The target was a CTP synthetase from Halobacteriales, the enzyme that converts UTP to CTP, and the sequence used may represent a single domain of it. The site comprised a short strand, the loop following it and an adjacent helix.

Target sequence: MTMAVVAGPDEDGLGDALEVGGATVNRAGGTAARPQLEEAGIVDADLFVLTDARLATSIPVAKDLNPDVRVVVYARDTVPEFARGQAGHIVDPRLLDAETVAEELL

The binder was a nanobody (VHH) with this starting sequence: QVQLVESGGGSVQAGGSLRLSCAASGNVSSLLAMGWFRQGPGKEREGVASIKIASGSTYYTDSVKGRFTISQDNAKNTIYLQMNSLKPEDTAMYFCAGVAALYDSSGRLLLLNYWGRGTQVTVSS

Predicted starting complex, target first:
Amino acid sequence: MTMAVVAGPDEDGLGDALEVGGATVNRAGGTAARPQLEEAGIVDADLFVLTDARLATSIPVAKDLNPDVRVVVYARDTVPEFARGQAGHIVDPRLLDAETVAEELL
Amino acid sequence: QVQLVESGGGSVQAGGSLRLSCAASGNVSSLLAMGWFRQGPGKEREGVASIKIASGSTYYTDSVKGRFTISQDNAKNTIYLQMNSLKPEDTAMYFCAGVAALYDSSGRLLLLNYWGRGTQVTVSS
């Protein structure tokens, strides 16, 4: 069973689509800093989903805590250059819906 | 890699029409969706229209419904945006974008966004 940690408001619904597809979704609170990521279970996560590009500093933290985690950016804004190389998936919600993205990821 | 090149922009008077083209090259078989975004002066970039390549399903933002039509020619790996009944508020830089499903050397899936450089559309009263 896939476990995902979701950061940000998820206004475009990828977290919900992952749950419908059978994943367990834990949501990181606040700014998704290290304590929030740990509380959400990032160490054991298969996916880290970032839904707000302003929280992109969470990407290197997630990779430090779990080097194998697959990072998915599902956000309307562009992530900064420092994080772009660590994101395995970068998708604008206005191009591809959450249900289709979830299906591809699972 | 996928490259996207827009063409067809220009100046037109209100009520006129333009057709934008976006040609995709490179690993085009990997494309899942393509679409058009625009950014007007002092505004945030917004989605205009999109199309899922396999199904042909389309989406339009409300402000262009009934006036703009997105279409595809899969033989040419090209999408079009037919813009009719143009208004001054349609003035913007129009960008082609796409989402591709690619695989790295380990066989892991990568879903990646690609952007063109943009083409300017100016609608005068």

Residues were numbered sequentially along each chain, not by an antibody scheme. All structures were modeled, and every effect on binding was a prediction rather than a measurement.

In the starting model, the binder's CDR3 ran along the target strand from His89 to Val91. Binder Phe37, Ala97 and Val99 gathered around target Leu95 in the loop, while binder Leu32 and Lys52 reached target Leu96 and the helix. Each mutant was made from and compared with the reference, meaning the best design up to that point.

With threonine in place of Asn113 in CDR3, predicted binding was enhanced. The asparagine had rested against target Val91 and hydrogen-bonded to the backbone of Asp92. Threonine gave up these contacts in this model, but kept the main-chain pairing with target Ile90 and added another hydrogen bond to that residue's backbone. A β-branched residue with a short-reaching hydroxyl may have suited this strand-like pairing. The mutant became the reference.

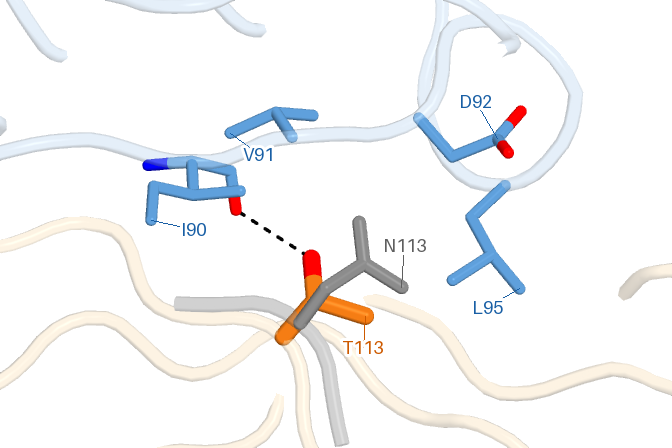
Threonine (orange) in place of binder Asn113 (gray), with target Ile90, Val91, Asp92 and Leu95 (blue). Throughout, dashed lines are the polar contacts of just the one model drawn; the description keeps to bonds found in a majority of the models.

Computed affinity was maintained with arginine in place of Lys52 in CDR2. Like lysine, arginine lay against target Leu96, formed a salt bridge with Asp97 and hydrogen-bonded to Thr100, so the two cations appeared interchangeable. The edit was not retained on its own.

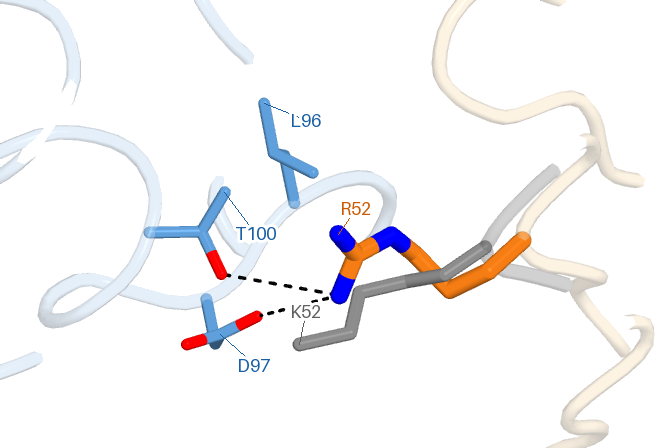
Arginine in place of binder Lys52, with target Leu96, Asp97 and Thr100.

Arginine in place of Lys52, combined with methionine in place of Leu109 in CDR3, was a predicted gain for binding. Arginine again reproduced the lysine contacts. Methionine lay against target His89 and Glu104 as leucine had, although a backbone hydrogen bond to His89 was lost. Since arginine alone had been neutral, the gain probably came from methionine or from the pairing, but the contacts offered no clear reason. Both edits were carried forward.

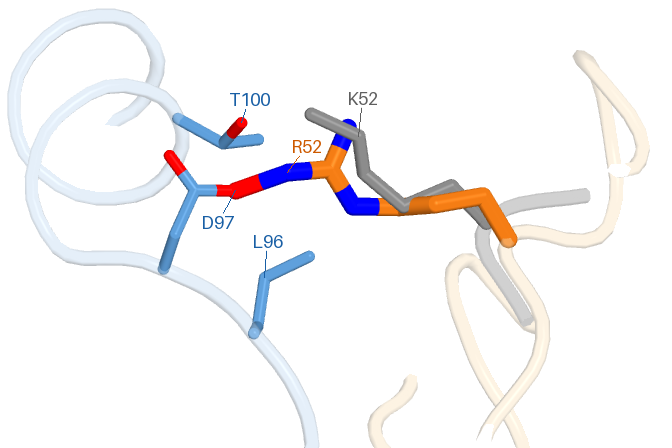
Arginine in place of binder Lys52 in the double mutant, with target Leu96, Asp97 and Thr100.

Following the introduction of tyrosine in place of Leu32 in CDR1, modeled binding was enhanced. In the reference, leucine had touched only target Leu96. Tyrosine kept that contact, extended to Glu104 on the target helix and hydrogen-bonded to it. Its ring and hydroxyl seemed well matched to a surface where a hydrophobic residue lay near an acidic one. This mutant became the reference.

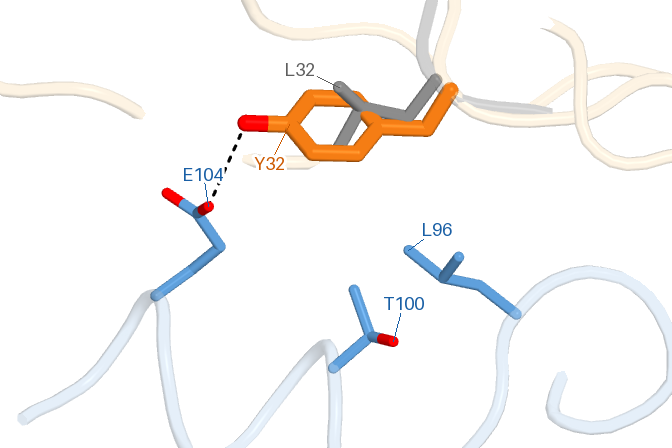
Tyrosine in place of binder Leu32, with target Leu96, Thr100 and Glu104.

Predicted affinity decreased sharply with proline in place of Val99 in CDR3. Valine had bridged target Val91, Leu95 and Leu96, whereas proline reached only the two leucines. Binder residues 110, 111 and 113 each lost a contact as well, suggesting that proline, with its constrained backbone and missing amide hydrogen, disturbed the wider loop. Valine was retained.

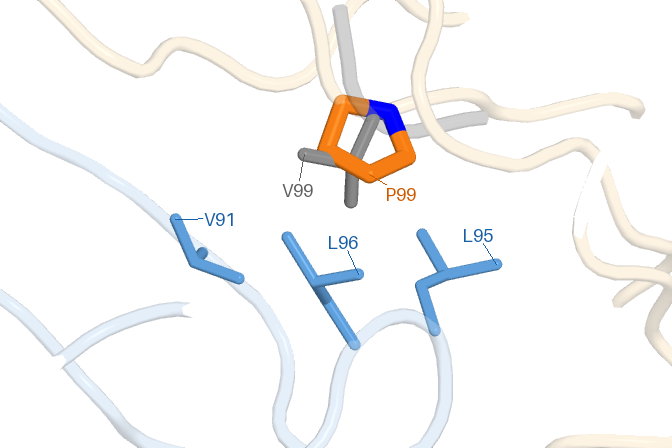
Proline in place of binder Val99, with target Val91, Leu95 and Leu96.

Glutamine in place of binder Tyr32 was a loss for computed binding. The contacts with target Leu96 and Glu104 disappeared, and glutamine formed no stable replacement. The capacity to hydrogen-bond was apparently insufficient without a ring to cover the leucine and position the polar group. Tyrosine was kept.

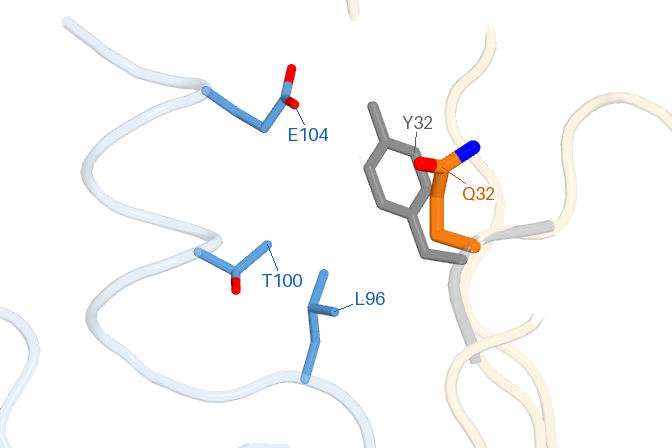
Glutamine in place of binder Tyr32, with target Leu96, Thr100 and Glu104.

With arginine in place of Met34 in CDR1 and isoleucine in place of Ala97 in CDR3, predicted binding was greatly reduced. Alanine had sat against target Leu95, which methionine only grazed. The mutant could not be placed reliably on the target and was discarded. Either new charge or added bulk near the leucine could have been responsible.

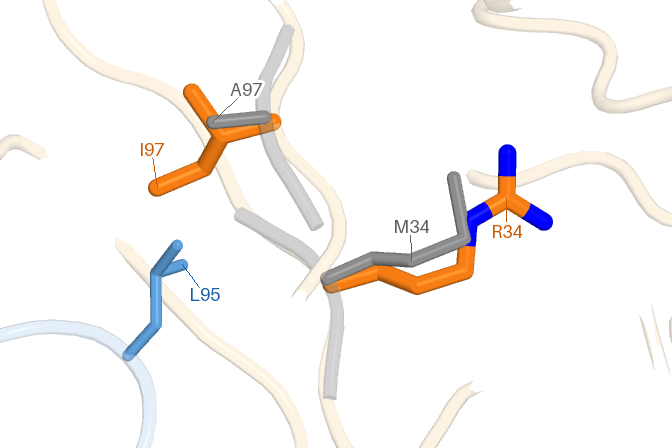
Arginine and isoleucine in place of binder Met34 and Ala97, superimposed on the reference pose, with target Leu95.

Modeled affinity was maintained with lysine back in place of binder Arg52. Lysine preserved the salt bridge with target Asp97 and exchanged the Leu96 contact for a hydrogen bond to Thr100. This supported methionine as the source of the earlier double mutant's gain. The reference kept arginine.

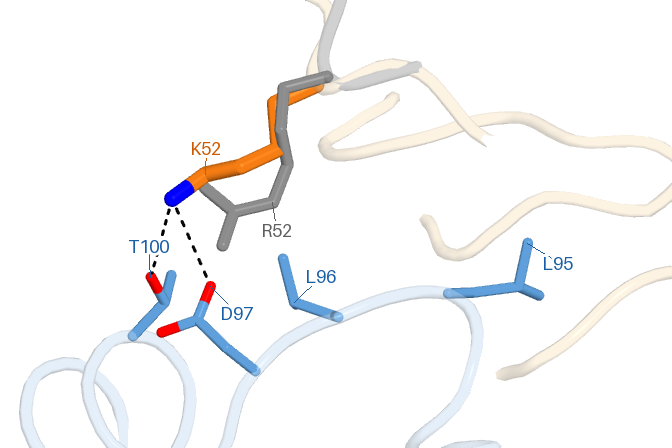
Lysine in place of binder Arg52, with target Leu95, Leu96, Asp97 and Thr100.

Tryptophan in place of binder Ala97 was a large predicted loss for binding. Alanine's methyl group had met target Leu95 directly, and with tryptophan no dependable model of the complex emerged. The indole probably occupied space that the target leucine needed. The edit was dropped.

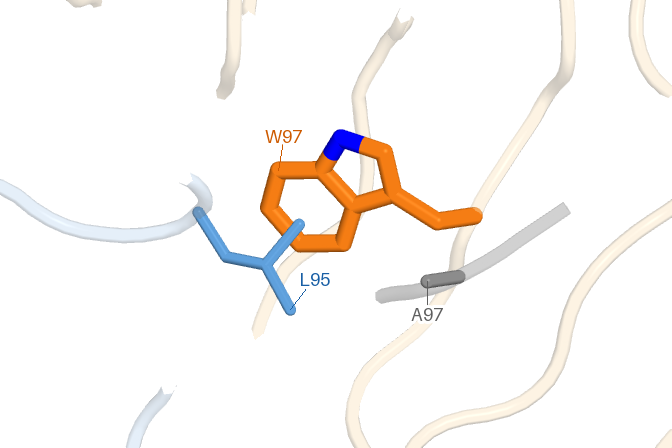
Tryptophan in place of binder Ala97, with target Leu95.

With valine in place of Leu110 in CDR3, computed binding was essentially unaltered. Both residues lay against target Gly88 and His89, so the extra length of leucine seemed dispensable at this end of the strand. The reference was unchanged.

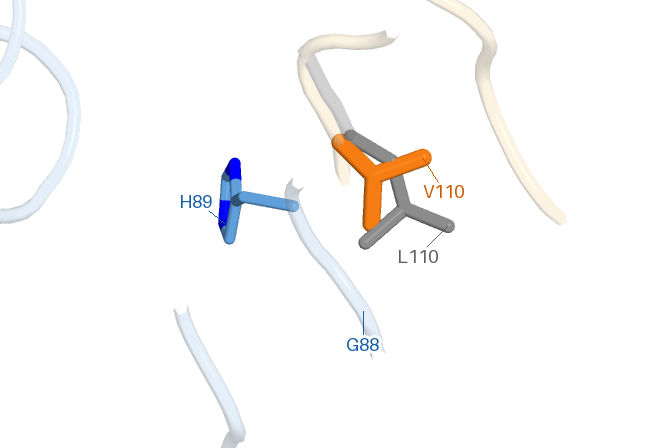
Valine in place of binder Leu110, with target Gly88 and His89.

Expected affinity fell steeply with proline in place of Val99 and alanine in place of Leu111, both in CDR3. Leu111 had made backbone hydrogen bonds to target His89 and Ile90 while nestling against Val91, Val101 and Glu104. The mutant had no well-defined binding mode and was rejected. Alanine would have removed much of that packing, but proline alone had already been very damaging, so the cost of the truncation remained unknown.

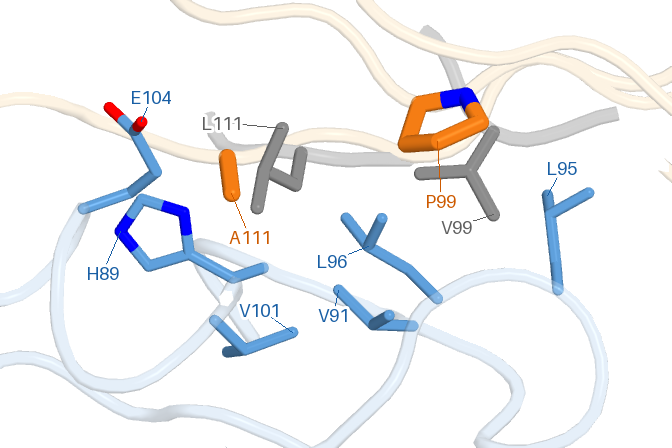
Proline and alanine in place of binder Val99 and Leu111, with target His89, Val91, Leu95, Leu96, Val101 and Glu104.

Glycine in place of binder Arg52 was of little consequence for predicted binding, even though it removed both the salt bridge with target Asp97 and the contact with Leu96. These interactions may have contributed little overall, as often happens when an ion pair barely repays the cost of shedding water. Arginine remained in the reference.

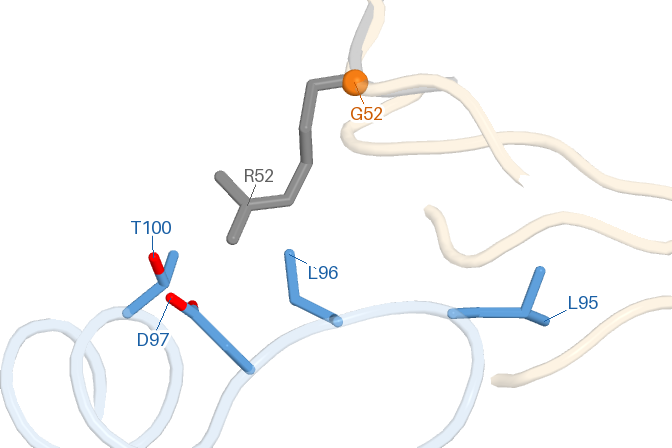
Glycine in place of binder Arg52, with target Leu95, Leu96, Asp97 and Thr100.

Following the introduction of phenylalanine in place of binder Val99, modeled binding was greatly reduced. Valine had fitted among target Val91, Leu95 and Leu96, whereas this mutant gave no trustworthy complex and was set aside. Together with the proline result, this suggested that size and backbone geometry mattered here in addition to hydrophobicity.

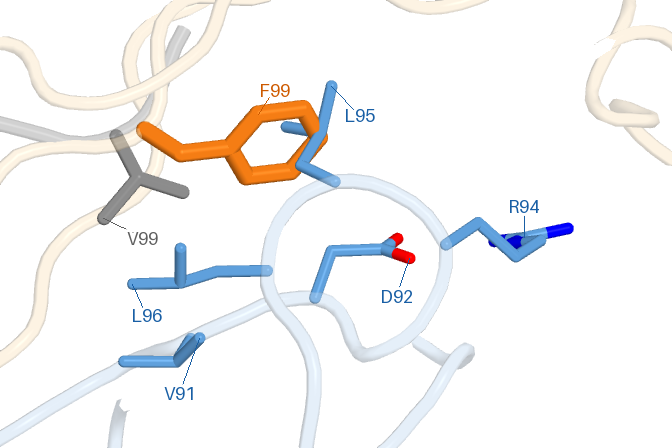
Phenylalanine in place of binder Val99, superimposed on the reference pose, with target Val91, Asp92, Arg94, Leu95 and Leu96.

Computed affinity was maintained with glutamine in place of Arg108 in CDR3. The arginine had placed a positive charge near target Arg70, and the neutral glutamine only brushed that residue. Any repulsion relieved by the edit was presumably weak, and the reference stood.

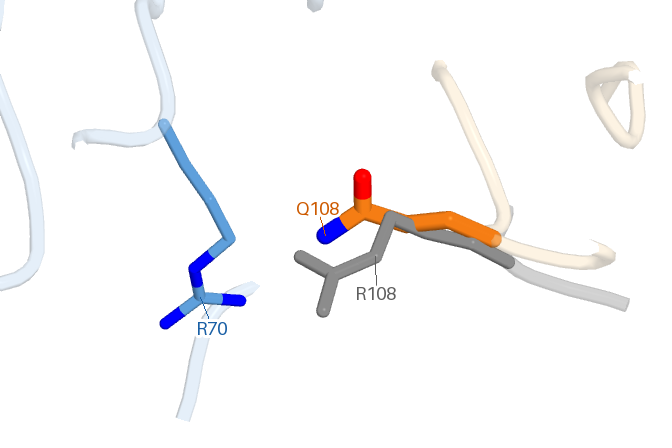
Glutamine in place of binder Arg108, with target Arg70.

Isoleucine in place of Ala97 together with histidine in place of Leu110, both in CDR3, was a large loss for predicted binding. Isoleucine still touched target Leu95. Histidine stayed against target Gly88 and hydrogen-bonded to its backbone, but left His89. These modest changes did not explain the size of the loss. Crowding at position 97 was plausible, because every mutant that enlarged it had fared poorly, although neither edit was tested alone. Neither was kept.

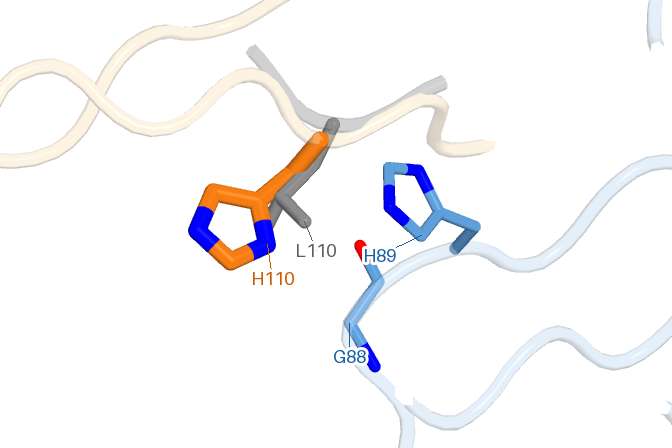
Histidine in place of binder Leu110, with target Gly88 and His89.

With serine in place of Gly35 in CDR1, computed binding was greatly reduced. Glycine had made only marginal contact with target Leu95, whereas serine pressed against it, as did binder Thr113 in this mutant. The added contacts therefore gave no warning of the outcome. Serine may have crowded the leucine or buried a hydroxyl against a nonpolar surface. Glycine was retained.

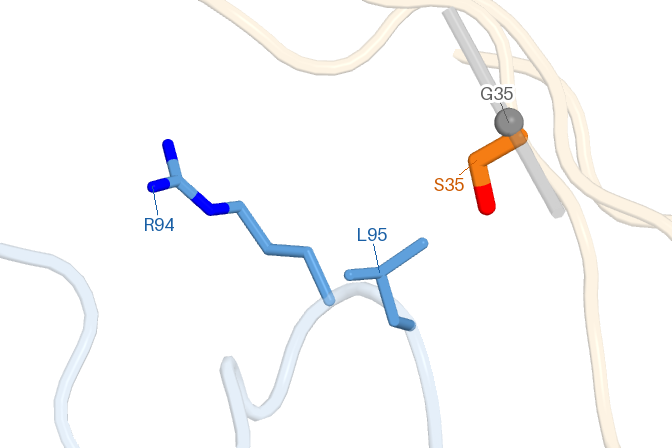
Serine in place of binder Gly35, with target Arg94 and Leu95.

Predicted affinity was maintained with threonine in place of Ser50 in CDR2 and phenylalanine in place of Leu110 in CDR3. Serine had skimmed target Arg94 and Leu95, and threonine made fuller contact with the leucine. Phenylalanine stayed on target Gly88 but lost His89, which binder Met109 now touched. The edits may have been individually neutral or may have offset each other, and they were not adopted.

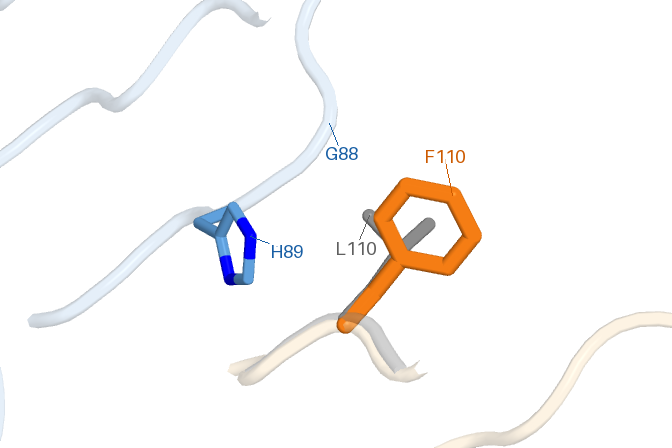
Phenylalanine in place of binder Leu110, with target Gly88 and His89.

Valine in place of binder Met109 was a large loss for modeled binding. Valine kept the contact with target Glu104 and restored a backbone hydrogen bond to His89, so the local contacts did not account for the result. Elsewhere, binder Glu44 came close to the like-charged target Asp77, possibly reflecting a shifted pose. The apparent order of methionine, then leucine, then valine was consistent with a preference for a long, flexible side chain. Methionine was kept.

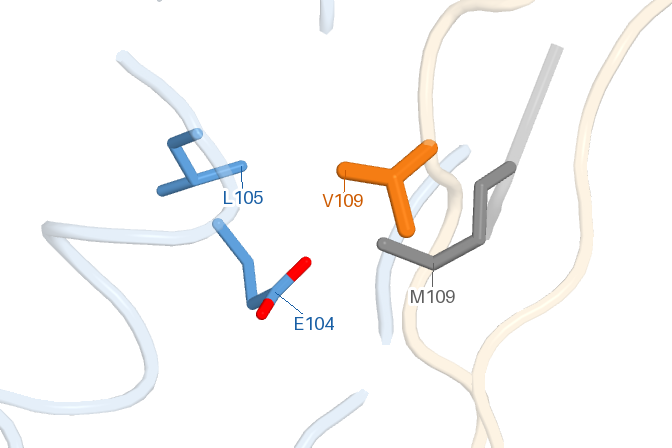
Valine in place of binder Met109, with target Glu104 and Leu105.

The best design overall carried tyrosine in place of Leu32, arginine in place of Lys52, methionine in place of Leu109 and threonine in place of Asn113. Its predicted binding was far better than that of the starting nanobody, and its interface was modeled with confidence.

Final sequence: QVQLVESGGGSVQAGGSLRLSCAASGNVSSLYAMGWFRQGPGKEREGVASIRIASGSTYYTDSVKGRFTISQDNAKNTIYLQMNSLKPEDTAMYFCAGVAALYDSSGRMLLLTYWGRGTQVTVSS

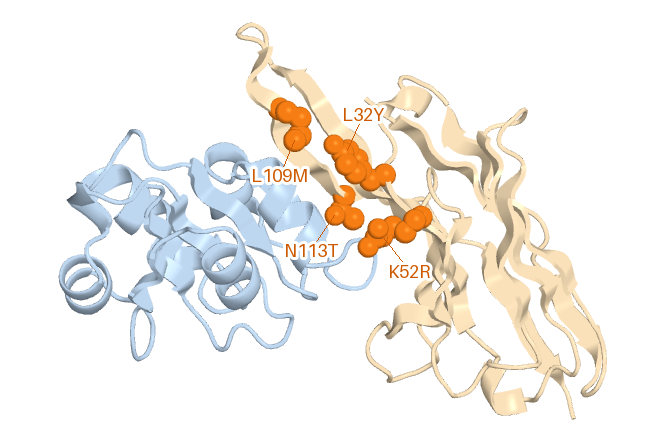
The final complex, with the target in pale blue, the binder in pale orange and the side chains that differed from the start as orange spheres.

Taken together, the predictions favored a binder that paired with the target strand and left room for target Leu95. Binder Leu111 and Thr113 supplied the main-chain pairing with target Ile90, with threonine preferred to asparagine at 113 and a long, flexible methionine preferred nearby at 109. Around the target leucine, the favored binder residues were glycine at 35, a small alanine at 97 and a compact, hydrophobic valine at 99, supported by framework contacts from Phe37 and Arg45, which were never varied. At binder position 32, an aromatic ring bearing a hydroxyl was favored, spanning target Leu96 and Glu104. Positive charge at binder positions 52 and 108 mattered little, and position 110 tolerated other hydrophobic residues. The changes to avoid, according to the predictions, were added bulk at 35, 97 or 99, proline at 99, valine at 109 and glutamine at 32.